Designing a minibinder for an acyl carrier protein

How does a small protein grip a greasy surface that is dotted with serines and bordered by negative charge? That is the problem posed by this largely helical site on an acyl carrier protein from Bacteroidota. The structures and binding effects that follow, however plausible, are computed rather than measured.

Here is the target: MVDKDLFLAGFRDLFDETDPQEIQFETQYKDLEEWSSLTVLSLIVHFEDNYKVKLSPVNIQESSTVDDLYKLIV

And here is our 76-residue starting binder: QSEEEIRKKLENFLEVVKEAAGGDPDYLPLIDVDENGKLVLVKKVPYSEISQEEFDKQIDLSKPYVRLYLEFRKNR

Predicted complex (target, then binder):
């Protein structure tokens, strides 16, 4: 089981210019200003490399909060 | 690989991603490598329209460059 706090820290690290405090589990991450083609690719590679989870286009389309993404791991 | 060569590859990748989608998170840039080894944009496809097979191919191509990008950020 992936520790929830470690997941959040890893997710926050995908963003270069976004204040980590703006990113919480209830945050709708697609509404973040820095959410872009680059951060989408970063997220996908991050999930595969760190959790061995291959995110699908449907997973991304159907997720809205950071917590939704965490649930894809567990 | 020299540090300068790595930076040029990263800059090329970041430019292609930004140019192709304009940063639009709804689109996956489809990239290829030209005869000179440079990344070029072929087209862009909405995530809602791409098959899992095509998606996986593009992620596999992009993956080494994304890893370089993420490592580069941690070292700055």

I will always label the target's residues; all others are the binder's. At the outset, L14 and V17 in the binder's first helix cover target L38. Along its second helix, F55, I59 and V66 follow a hydrophobic strip that includes target L41, I44, V45 and P57, while K63 and R67 pair with target E48 and D49. Each mutant is built on, and compared with, the best design so far, which I call the template.

The L30V/I31V/S62L/L70F mutant, modelled with the target, is seemingly a stronger binder. In the second helix, L62 reaches target L41, where serine had no lasting contact, and F70 rests against target L14, S42 and V45, a patch leucine only grazed. Strand positions 30 and 31 stay off the interface. Added hydrophobic burial is a likely explanation, though no replacement is tested alone. All four enter the template.

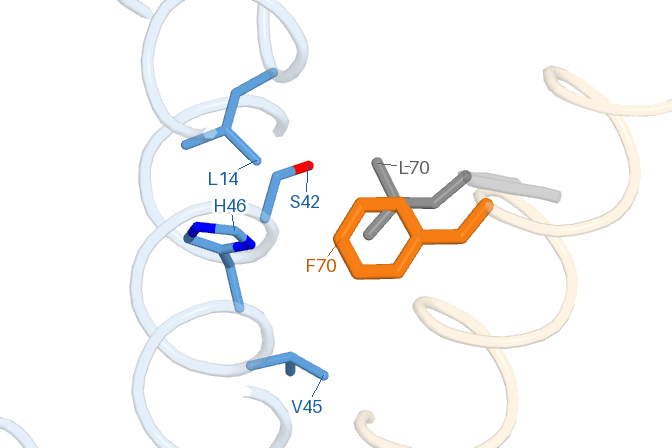
L70F, with the old side chain gray, the new one orange, and target L14, S42, V45 and H46 blue. These views use one predicted model apiece and draw its polar contacts as dashes; the text counts only contacts that most of the models share.

Q1M/A21G/F70W appears detrimental to predicted binding. Loop positions 1 and 21 make no contact. Tryptophan at 70 reaches target D13 but gives up target V45, so the larger ring may fit this patch less well. We keep the template.

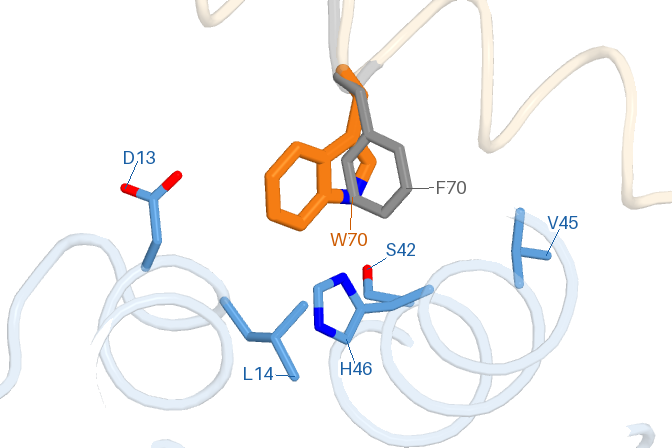
F70W beside target D13, L14, S42 and V45.

Within the binder, V17S/P25L/Y69I sharply decreases computed affinity. Serine at 17 lets go of target S37 and L38, leucine loses the loop proline's fit against target W35 and S36, and I69 cannot hydrogen bond to target D16. L14 also leaves target L38, suggesting that this whole hydrophobic corner loosens.

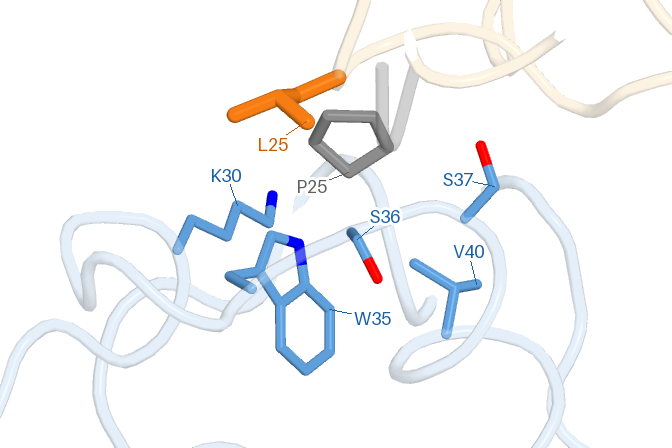
P25L near target K30, W35 and S36.

Predicted binding by K9I/E11L/A21G/F70M resembles that of the template, which stays. Only position 70 touches the target, and methionine there keeps target S42 while losing target L14 and V45. New contacts elsewhere, including Y47 with target I60 and Q61, may compensate.

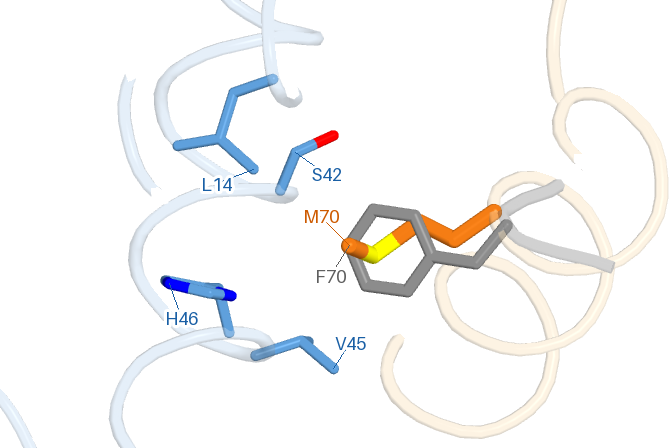
F70M beside target L14, S42 and V45.

Adding D24T/P25T/V66Y is expected to make binding much weaker. In the loop, T24 loses a marginal contact and T25 retains the proline's partners. Tyrosine at 66 hydrogen bonds to target S42 but abandons target L41, and F70 slips off target L14. Perhaps the ring is too bulky for the middle of the interface.

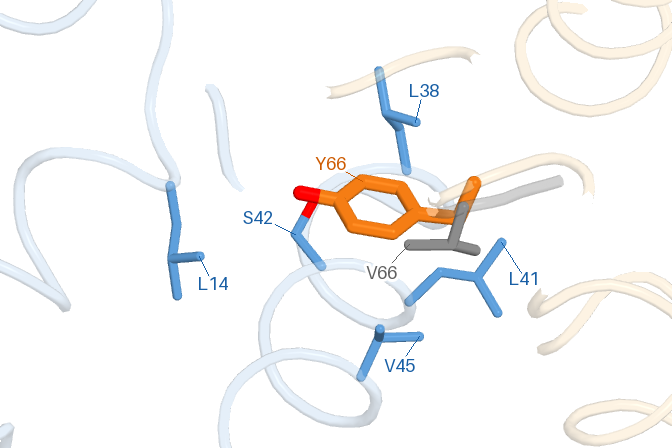
V66Y among target L41, S42 and V45.

The P29S/L62A/K63Q/F70M mutant probably binds far worse, according to the prediction. S29 and A62 both fall short of target L41, and Q63 trades a salt bridge with target E48 for a hydrogen bond, also leaving target V45. Since F70M was tolerated in other company, these losses seem the likelier cause.

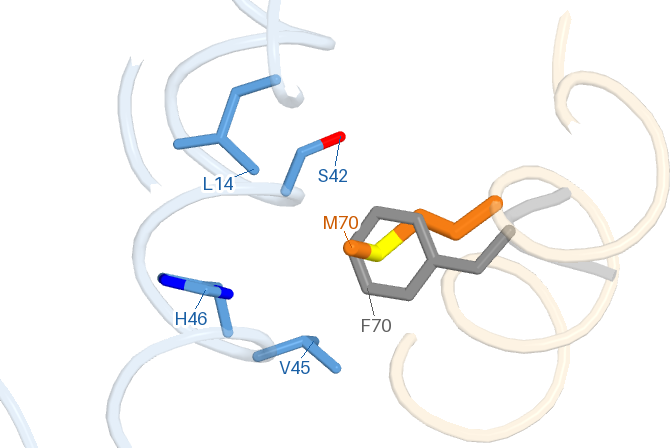
F70M with target L14, S42, V45 and H46.

Modelled in the complex, F13K/L28Y/K63R/Y69D looks like a much weaker binder. R63 preserves lysine's contacts, and Y28 settles against target L41. But K13, in the first helix, loses phenylalanine's hold on target L38 and L41, and D69 loses the hydrogen bond to target D16. Charged groups are presumably poor substitutes for the rings around target L38.

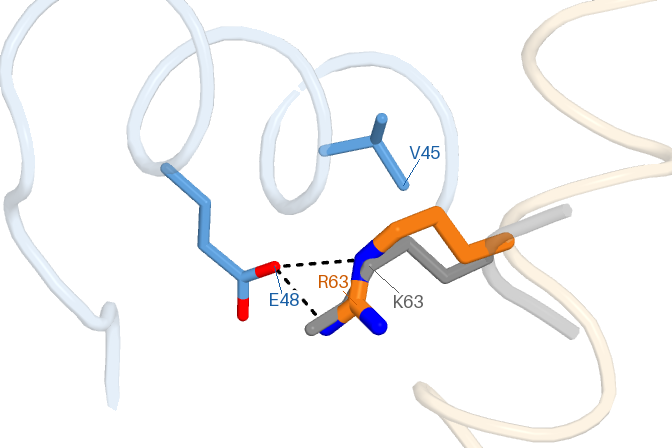
K63R next to target V45 and E48.

F13W/S48V/V66Y appears highly detrimental to computed binding. Loop position 48 still only brushes target Q61, while both W13 and Y66 lose target L41. Again a tyrosine at 66 accompanies a large setback, and larger side chains have not meant better coverage.

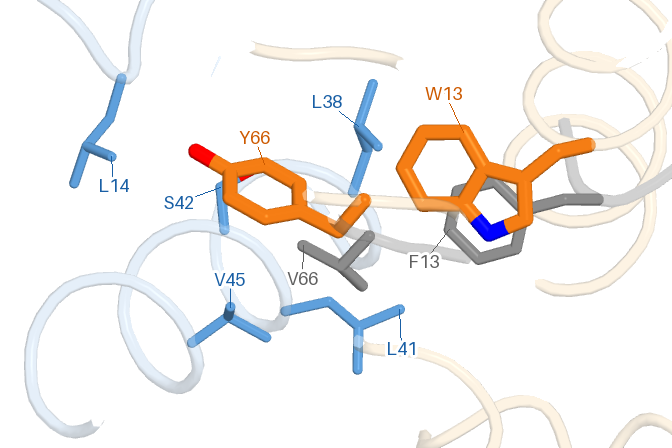
V66Y and F13W around target L38, L41, S42 and V45.

The P29N/V66L/R67L/Y69K change greatly decreases predicted affinity. L66 keeps valine's partners, and N29 loses only glancing contacts. L67 forfeits the salt bridge to target D49, while K69 gains one to target D16 but leaves target L38. The new charge pair apparently cannot offset the combined losses.

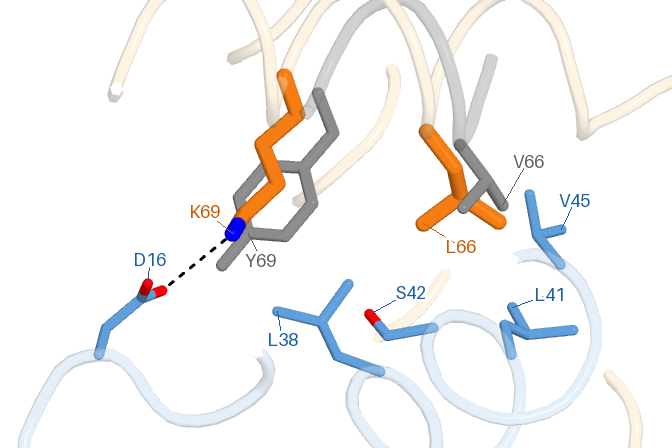
V66L and Y69K with target D16, L38, L41 and V45.

Computed binding by A21K/Y27H/I59D/R73L falls far behind the template's. Contacts at 21 and 27 hardly change. Aspartate at 59 exchanges packing against target I44 for a position near target E48, where repulsion is likely, and L73 loses arginine's links to the target's D16 and the backbone of its D13.

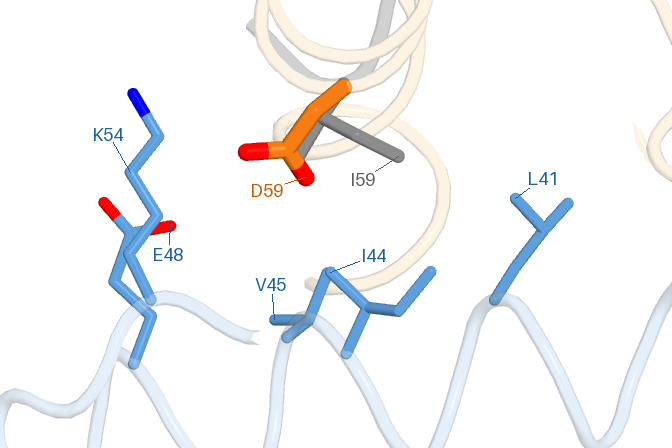
I59D near target I44 and E48.

Adding P25Q/Y27L/Q52L is predicted to weaken binding greatly. In the template, P25 lies against target W35 and S36, while Y27 and Q52 only skim the surface. This mutant cannot be placed reliably on the target, so we have no new contacts to explain the result.

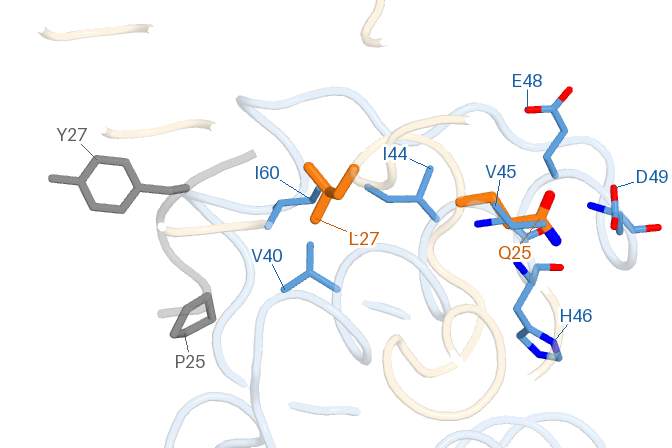
P25Q and Y27L, with the mutant laid onto the template's pose and target residues including V40, I44 and V45.

The P29V/F55I/Y69I mutant is expected to bind worse. F55 spanned target I44, S56 and P57, whereas isoleucine reaches only the proline. I69 loses the bond to target D16 and most of its contact with target L38, and V29 sits clear. Reduced coverage at both ends of the second helix may be responsible.

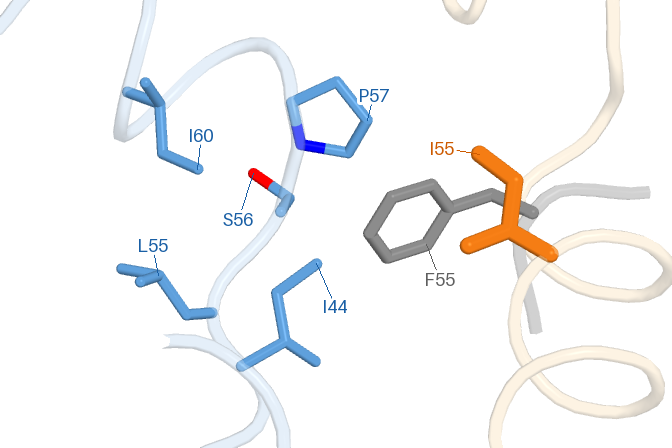
F55I beside target I44, S56 and P57.

In the modelled complex, S48R/L62G/V66T is seemingly a far weaker binder. R48 remains peripheral, but glycine at 62 and threonine at 66 both release target L41, which plausibly leaves it poorly buried. Glycine may also destabilize the helix.

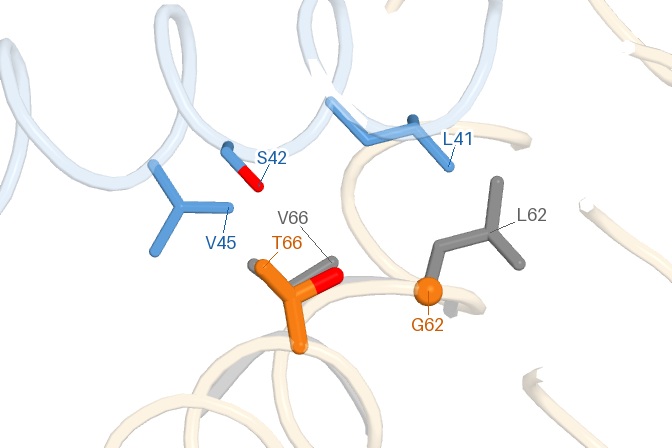
V66T and L62G facing target L41, S42 and V45.

I50L/K63V/F70H/R73N appears very damaging to predicted binding. L50 eases off target P57, and V63 loses the salt bridge to target E48. H70 and N73 hydrogen bond to target S42 and D16 respectively, seemingly a poor return for the packing and charge pairing they replace.

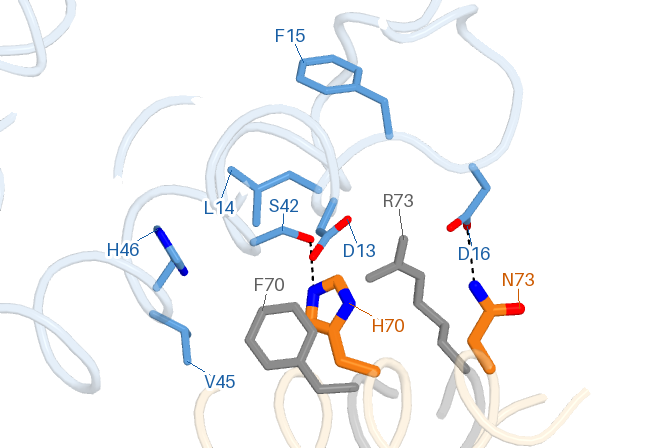
F70H and R73N near target L14, D16 and S42.

Within the binder, I6K/V40T/D60E increases computed affinity. K6 in the first helix and T40 in the second strand make no target contact, just as before, and E60 brings its negative charge near target E48. The contacts do not explain this gain. All three replacements join the template.

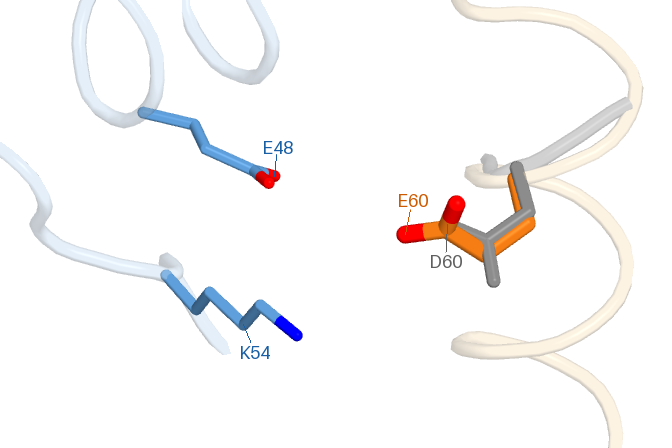
D60E near target E48 and K54.

Predicted binding by L14P/Q52D/R73K trails the new template's by a wide margin. K73 preserves arginine's interactions, and D52 sheds only faint contacts. Proline at 14 loses target L38 and may distort the first helix, making it the leading suspect.

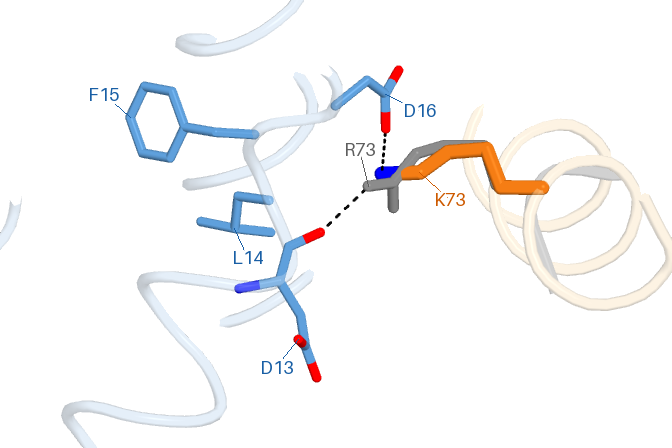
R73K beside target D13 and D16.

Adding K9I/K38N/K44A should, by the prediction, make binding tighter. None of these positions, in the first helix and second strand, touches the target before or after. A backbone hydrogen bond between Y27 and target S37 returns, so the effect may be indirect. These replacements are carried forward.

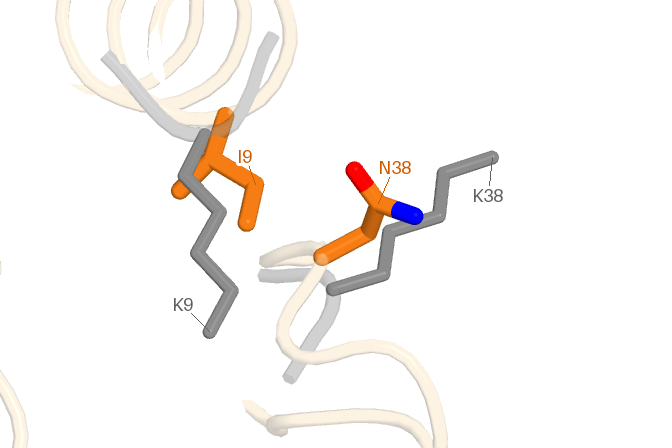
K9I and K38N, with no target residue close enough to draw.

That mutant is our best design, predicted to bind far better than the start, with a confidently modelled interface. It carries I6K/K9I/L30V/I31V/K38N/V40T/K44A/D60E/S62L/L70F.

Its sequence is: QSEEEKRKILENFLEVVKEAAGGDPDYLPVVDVDENGNLTLVKAVPYSEISQEEFDKQIELLKPYVRLYFEFRKNR

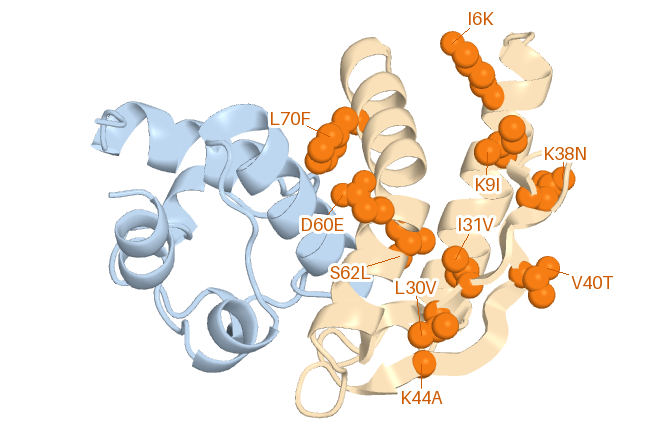
The final complex, with the target pale blue, the binder pale orange, and side chains that differ from the start as orange spheres.

So what does this target want? Because replacements always came in groups, the role of each position is an inference. The predictions favor continuous hydrophobic cover over target L38, L41 and V45, supplied by F13, L14, V17, L62 and a compact V66. They favor phenylalanine at 55 and isoleucine at 59 over target I44, and proline at 25 against target W35. At 70 they favor phenylalanine, though methionine can be tolerated, and at 69 a tyrosine, which can both cover target L38 and hydrogen bond to target D16.

Around the acidic border, they favor positive side chains at 63, 67 and 73, facing target E48, D49 and D16. They disfavor tyrosine at 66, aspartate at 59, helix breakers at 14 or 62, and small or polar substitutes for the side chains that cover the target's leucines.